Target, a YegP family protein from a Flavobacteriales bacterium: MSTFELFRDTNNDLCFQLKTASGKVLLTSEGFESKAEAEEAIERAVSLAPEARSYERSRSEEGHGFTLQSYDGEIVATGELFATTGERDKAIEAVKDNAEEAEVVGYDR

Starting binder, a nanobody: QVQLQESGGGLVQPGGSLRLSCAASGTTLRRHTTGWYRQAPGKERELVASIALGNLIKYAESVEGRFTISRDNVKNTLYLQMNSLKPEDTAMYYCRDSYTESWGQGTQVTVSS

The two are predicted to dock like this:
Amino acid sequence: MSTFELFRDTNNDLCFQLKTASGKVLLTSEGFESKAEAEEAIERAVSLAPEARSYERSRSEEGHGFTLQSYDGEIVATGELFATTGERDKAIEAVKDNAEEAEVVGYDR
Amino acid sequence: QVQLQESGGGLVQPGGSLRLSCAASGTTLRRHTTGWYRQAPGKERELVASIALGNLIKYAESVEGRFTISRDNVKNTLYLQMNSLKPEDTAMYYCRDSYTESWGQGTQVTVSS
Repeated sequence: MSTFELFRDTNNDLCFQLKTASGKVLLTSEGFESKAEAEEAIERAVSLAPEARSYERSRSEEGHGFTLQSYDGEIVATGELFATTGERDKAIEAVKDNAEEAEVVGYDR
Repeated sequence: QVQLQESGGGLVQPGGSLRLSCAASGTTLRRHTTGWYRQAPGKERELVASIALGNLIKYAESVEGRFTISRDNVKNTLYLQMNSLKPEDTAMYYCRDSYTESWGQGTQVTVSS
């Protein structure tokens, strides 16, 4: 089962990751101050995920990546990096395939 | 093709320290969320620590403050510095890139007096 996992990072910010059932990390959010803000961001990610225009592709020395962005260009979450654009595009398709059905799990505080 | 080689385990007394290493080939660790997992006898494998892009670091509650995950991008190697070790840290330790399907052999950590 795919999940949106909530957790606190070492800076005590609340973050989420979208994971597949096998544990592949598809998206990682920035930090939020509250559970309510993080859950709102998850809802936005779910609503944006099916739309091709929500994805901004990028390239760097580190590899090929993408972000999931709201209509106004605000970054909601960031994908991982890949050696090829094909691998990166498969990861985008995995976001589309997994986000709607994912359950919110994990976190404390 | 992807190979993850854990090392650095051993037998140590309570309060001691160990540093685990995970050398990777066939994958580039800095591109993916990568982490350490452990499995004690009769228990399920659990996440110990992970590091994601932007150096976003997560620890299991039971090890926070005692363990430190780090990554050397030049050597393509993941580390786990384990301090203040306790008997309950006894387990086989594995590293994994989130996109790697298989597990390595692991490295055994045993904490006993």

Residues are numbered sequentially along each chain, without antibody numbering. All structures and binding effects here are model predictions, and experiments might show something different.

The site spans strands, loops and part of a helix on the target. At the start, the nanobody's first binding loop, CDR1, lies against target Glu62, Val25 and the stretch from Glu80 to Ala83. CDR2 covers target Phe7, Asp9, Thr10 and Cys15 and also reaches Glu80 and Leu81. CDR3 meets target Lys24, Val25, Glu80 and Phe82. Each mutant is made from, and compared with, the best binder so far, called the incumbent.

## Mutant 1: positions 33 and 59

Changing threonine 33 to valine in CDR1 and tyrosine 59 to leucine in CDR2 makes the modelled interface deteriorate sharply. Binder Thr33 normally rests on target Val25 and hydrogen-bonds to Glu80 through both side chain and backbone, while binder Tyr59 lies on target Thr10. The mutant has no reliable pose. Valine lacks threonine's hydroxyl, a plausible cost, but either change could be responsible.

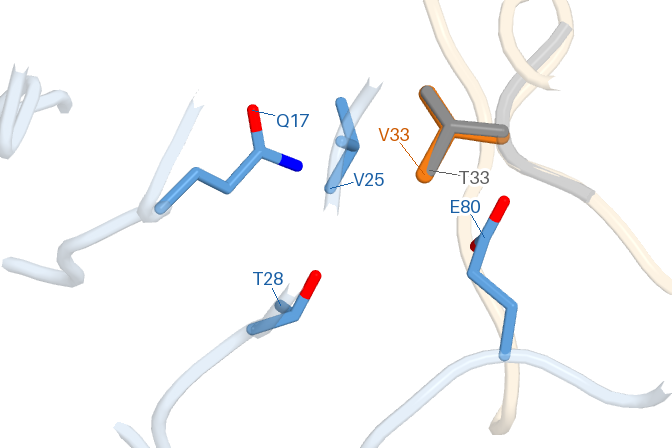
Threonine 33 to valine, with the old side chain gray, the new one orange, and target Gln17, Val25, Thr28 and Glu80 blue. Each close-up shows one of several predicted models, with close polar atoms joined by dashes; the text counts only contacts that most of the models share.

## Mutant 2: position 98

With serine 98 to glutamine in CDR3, the modelled interface deteriorates severely. The serine hydrogen-bonds to target Glu80, whereas the mutant cannot be placed with confidence. Glutamine can also form hydrogen bonds, so its greater length is the likelier problem.

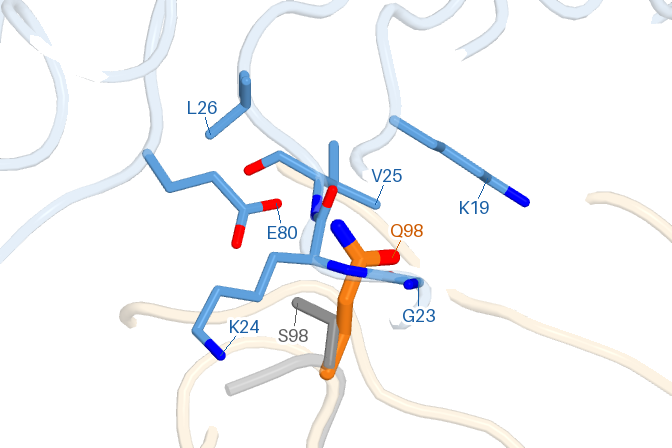
Serine 98 to glutamine, overlaid on the earlier pose, near target Lys24, Val25, Leu26 and Glu80.

## Mutant 3: position 99

The change is tyrosine 99 to tryptophan in CDR3, and the modelled interface improves. Both residues touch target Lys24 and Phe82 and hydrogen-bond to the Val25 backbone. Tryptophan also reaches target Leu26 and Ala91, and trades packing against Glu80 for a hydrogen bond to it. The larger ring probably fills this mostly nonpolar patch better. This mutant becomes the incumbent.

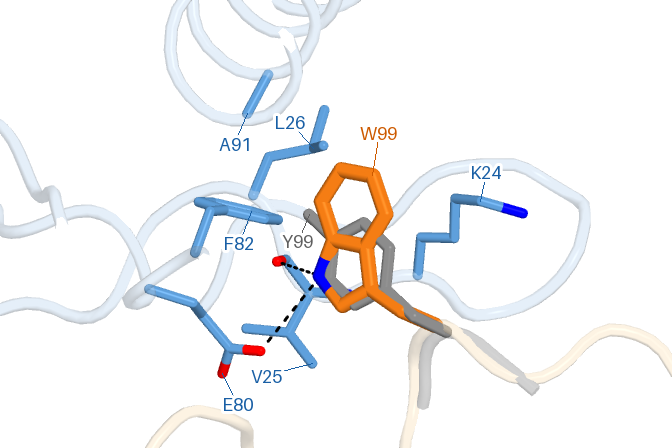
Tyrosine 99 to tryptophan among target Lys24, Val25, Leu26, Glu80, Phe82 and Ala91.

## Mutant 4: positions 30 and 56

Arginine 30 to lysine in CDR1 comes with leucine 56 to glycine in CDR2, and the modelled interface deteriorates. The lysine forms a salt bridge with target Glu62, which the incumbent's arginine only grazes. Glycine, however, gives up leucine's packing against target Phe7, Asp9 and Cys15, leaving a faint touch on Asp9. That loss may outweigh the salt bridge, though the changes are not separated.

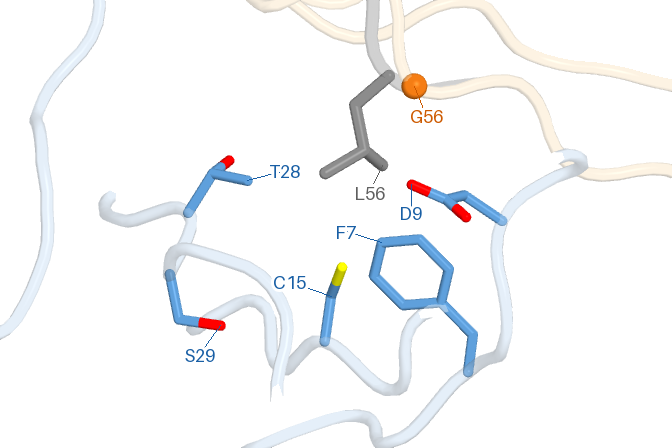
Leucine 56 to glycine beside target Phe7, Asp9 and Cys15.

## Mutant 5: position 58

Changing lysine 58 to asparagine in CDR2 improves the modelled interface. The lysine makes a salt bridge with target Glu5 but also sits near the positive charge of target Lys19. Asparagine drops both interactions and stays against target Phe7, while binder Thr33 gains a hydrogen bond to target Gln17. Relief from repulsion may be worth more than the lost ion pair. The change is carried forward.

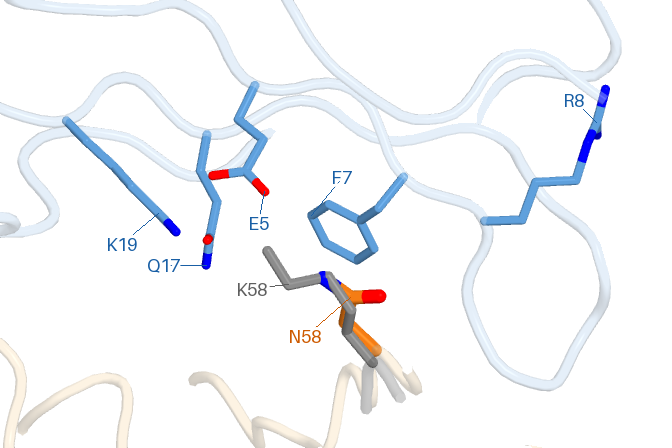
Lysine 58 to asparagine with target Glu5, Phe7, Gln17 and Lys19.

## Mutant 6: position 33

After threonine 33 to serine, the modelled interface deteriorates sharply. Serine keeps the hydrogen bonds to target Gln17 and Glu80 and the contact with Val25, so the contacts do not explain the result. Threonine's extra methyl group may fill space or hold the hydroxyl in position.

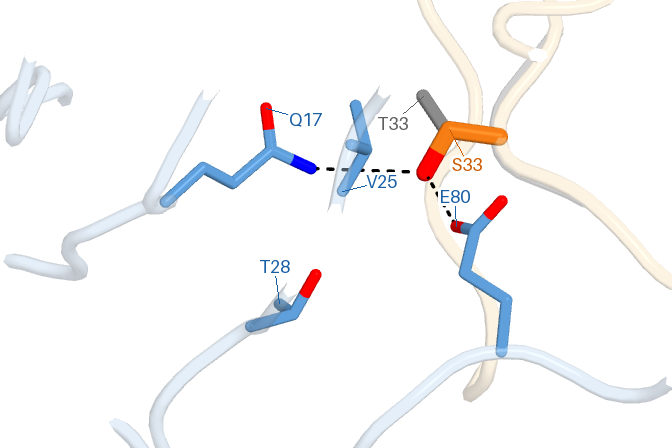
Threonine 33 to serine among target Gln17, Val25, Thr28 and Glu80.

## Mutant 7: position 56

With leucine 56 to isoleucine, the modelled interface improves. The side chain stays on target Phe7 but exchanges Asp9 and Cys15 for Thr28. Isoleucine is the same size and branches closer to the backbone, which suggests a gain from shape. The incumbent now carries Ile56, Asn58 and Trp99.

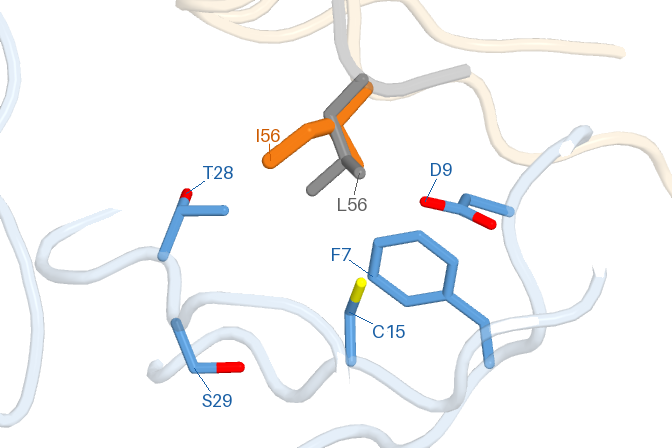
Leucine 56 to isoleucine beside target Phe7, Asp9, Cys15 and Thr28.

## Mutant 8: position 53

Leucine 53 to phenylalanine in CDR2 makes the modelled interface deteriorate. Leucine lies against target Glu80 and Leu81, but the ring touches only Leu81. Binder His32 and Ser98 also lose contact with target Glu80, and binder Trp99 loses its bond to target Val25. New contacts with target Cys15, Ser22 and Lys24 apparently do not compensate. The bulkier ring may shift how the loops sit.

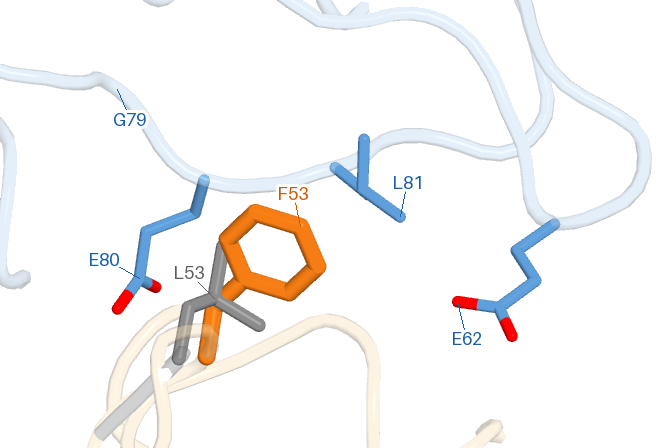
Leucine 53 to phenylalanine near target Glu62, Gly79, Glu80 and Leu81.

## Mutant 9: positions 33 and 99

This mutant combines threonine 33 to isoleucine with tryptophan 99 to leucine. The modelled interface deteriorates greatly, and no dependable pose emerges. Isoleucine has no hydroxyl to offer target Glu80, and leucine lacks the broad ring that spans target Lys24, Leu26, Phe82 and Ala91. Both losses could contribute.

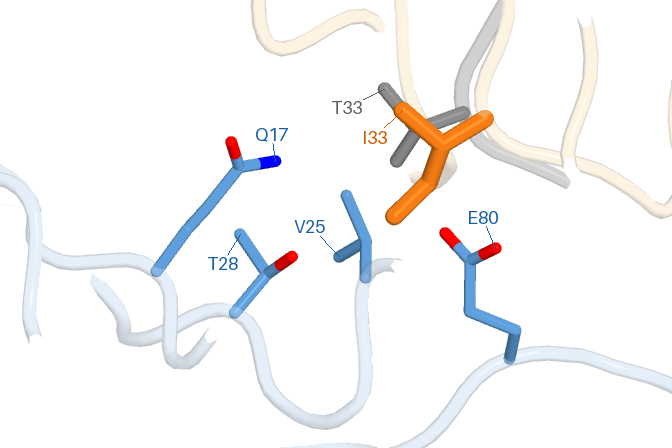
Threonine 33 to isoleucine, overlaid on the earlier pose, with target Gln17, Val25 and Glu80.

## Mutant 10: positions 33 and 53

With threonine 33 to arginine and leucine 53 to tryptophan, the modelled interface deteriorates severely. Both original residues touch target Glu80, but the mutant's placement is too uncertain to assign contacts. Although arginine could in principle pair with that glutamate, two much larger side chains probably crowd the area.

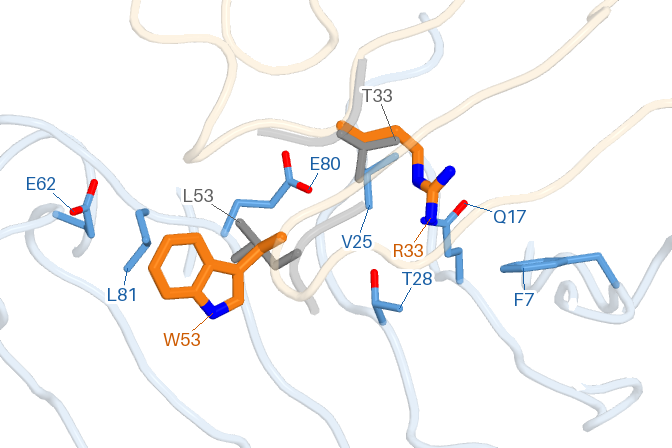
Threonine 33 to arginine and leucine 53 to tryptophan, overlaid on the earlier pose, near target Gln17, Val25, Glu80 and Leu81.

## Mutant 11: positions 33 and 59

Pairing threonine 33 to valine with tyrosine 59 to threonine makes the modelled interface deteriorate sharply. Without a trustworthy pose, the fate of the old contacts with target Val25, Glu80 and Thr10 is unknown. The valine shared with mutant 1 is a suspect, but both mutants also remove the ring of binder Tyr59.

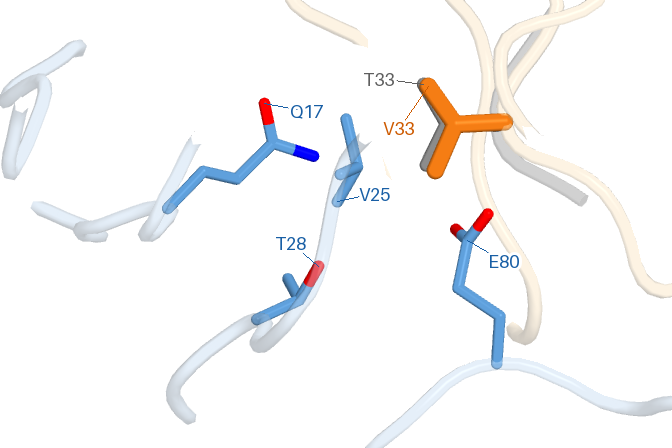
Threonine 33 to valine, overlaid on the earlier pose, among target Gln17, Val25, Thr28 and Glu80.

## Mutant 12: position 31

Arginine 31 to histidine in CDR1 leaves the modelled interface about the same. Histidine keeps the hydrogen bonds to the backbones of target Glu62 and Leu81 and still rests on Leu81, but no longer reaches Phe82 or Ala83. Elsewhere, contacts gained with target Ser22 and Lys24 may balance those lost with Val25, Glu62 and Glu80. The incumbent stays.

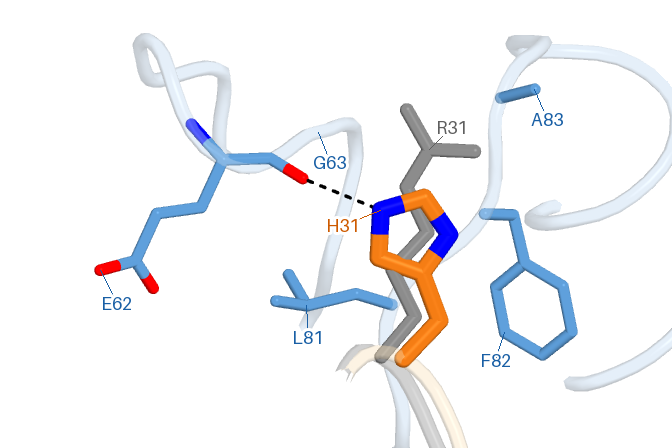
Arginine 31 to histidine beside target Glu62, Leu81, Phe82 and Ala83.

## Mutant 13: positions 56 and 57

With isoleucine 56 to leucine and isoleucine 57 to leucine in CDR2, the modelled interface holds roughly steady. Binder Leu56 again meets target Phe7, Asp9 and Cys15, and either residue at binder position 57 touches target Thr10. Undoing mutant 7 costs little here, which the contacts do not explain. Neither change is kept.

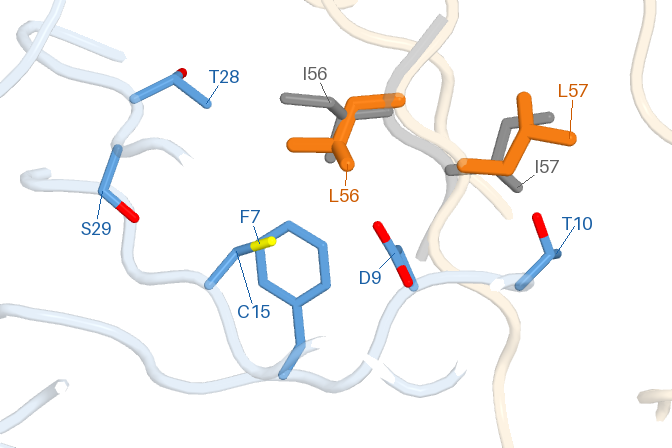
Isoleucine 56 to leucine and isoleucine 57 to leucine with target Phe7, Asp9, Thr10, Cys15 and Thr28.

## Mutant 14: position 59

Tyrosine 59 to phenylalanine makes little difference to the modelled interface. Both rings lie against target Thr10, so the hydroxyl appears dispensable. The incumbent retains tyrosine.

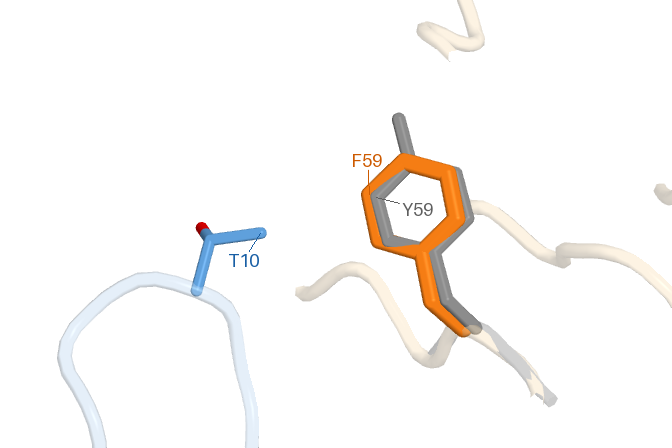
Tyrosine 59 to phenylalanine next to target Thr10.

## Mutant 15: positions 30 and 31

The changes are arginine 30 to tyrosine and arginine 31 to histidine, and the modelled interface improves. Tyrosine rests against target Glu62 without the former salt bridge. Histidine keeps the bonds to the target backbone and touches Leu81 and Phe82, though not Ala83. CDR3 gains hydrogen bonds to target Ser22 and Lys24 while losing those to Val25 and Glu80. Since the histidine alone is neutral, the tyrosine probably makes the difference, at least in this pairing, although its contacts do not show why. Both changes enter the incumbent.

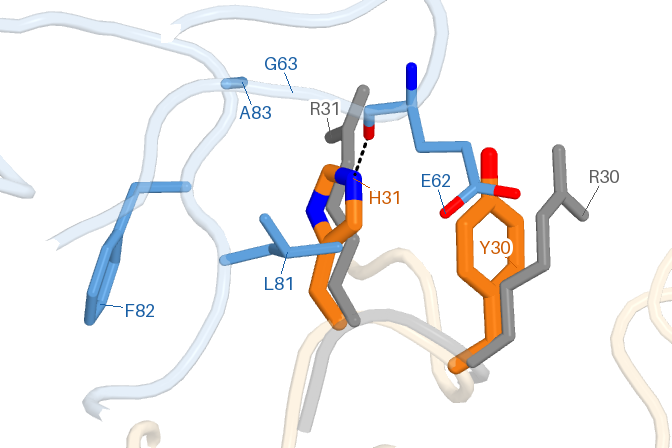
Arginine 30 to tyrosine and arginine 31 to histidine near target Glu62, Leu81, Phe82 and Ala83.

## Mutant 16: positions 53 and 56

After leucine 53 to phenylalanine and isoleucine 56 to proline, the modelled interface deteriorates. Both positions keep their partners, and proline adds target Cys15. However, binder His31, His32 and Ser98 lose their packing against target Phe82, Glu80 and Val25, respectively. Phenylalanine alone is unfavorable in mutant 8 and may again disturb the neighboring loops, while proline's share is unknown.

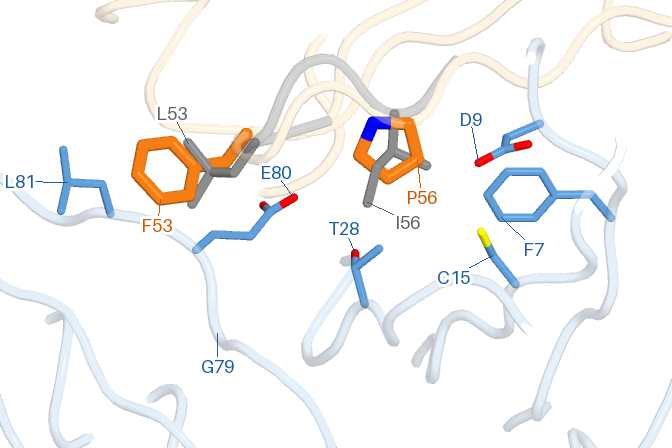
Leucine 53 to phenylalanine and isoleucine 56 to proline with target Phe7, Cys15, Thr28, Glu80 and Leu81.

## The final design

The best design overall is mutant 15: QVQLQESGGGLVQPGGSLRLSCAASGTTLYHHTTGWYRQAPGKERELVASIALGNIINYAESVEGRFTISRDNVKNTLYLQMNSLKPEDTAMYYCRDSWTESWGQGTQVTVSS

It differs from the starting nanobody by Tyr30, His31, Ile56, Asn58 and Trp99. Its modelled interface is greatly improved over the start and is predicted with confidence.

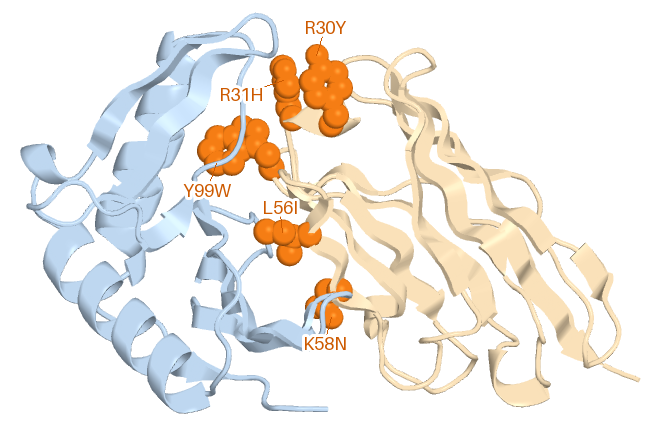
The final complex, with the target pale blue, the binder pale orange and the side chains that differ from the start as orange spheres.

## What this target wants

The predictions favor threonine at binder position 33, where it meets target Gln17, Val25 and Glu80. Every mutant that replaces it fares far worse, even serine alone. Nearby, they favor a small serine at binder position 98 and leucine at 53, and extra bulk at either is best avoided.

The place for a large aromatic side chain is binder position 99, where tryptophan covers target Lys24, Leu26, Phe82 and Ala91. Around target Phe7, the predictions favor a branched nonpolar residue at binder position 56, preferably isoleucine, and neutral asparagine at 58 over a lysine close to target Lys19. Glycine and proline at binder position 56 appear only in unfavorable pairs of changes.

Against target Thr10, tyrosine and phenylalanine serve about equally at binder position 59. Beside target Glu62 and Leu81, binder Tyr30 with His31 is preferred to two arginines. Salt bridges need not be preserved for their own sake, since the modelled interface improves in mutants that give up those to target Glu5 and Glu62.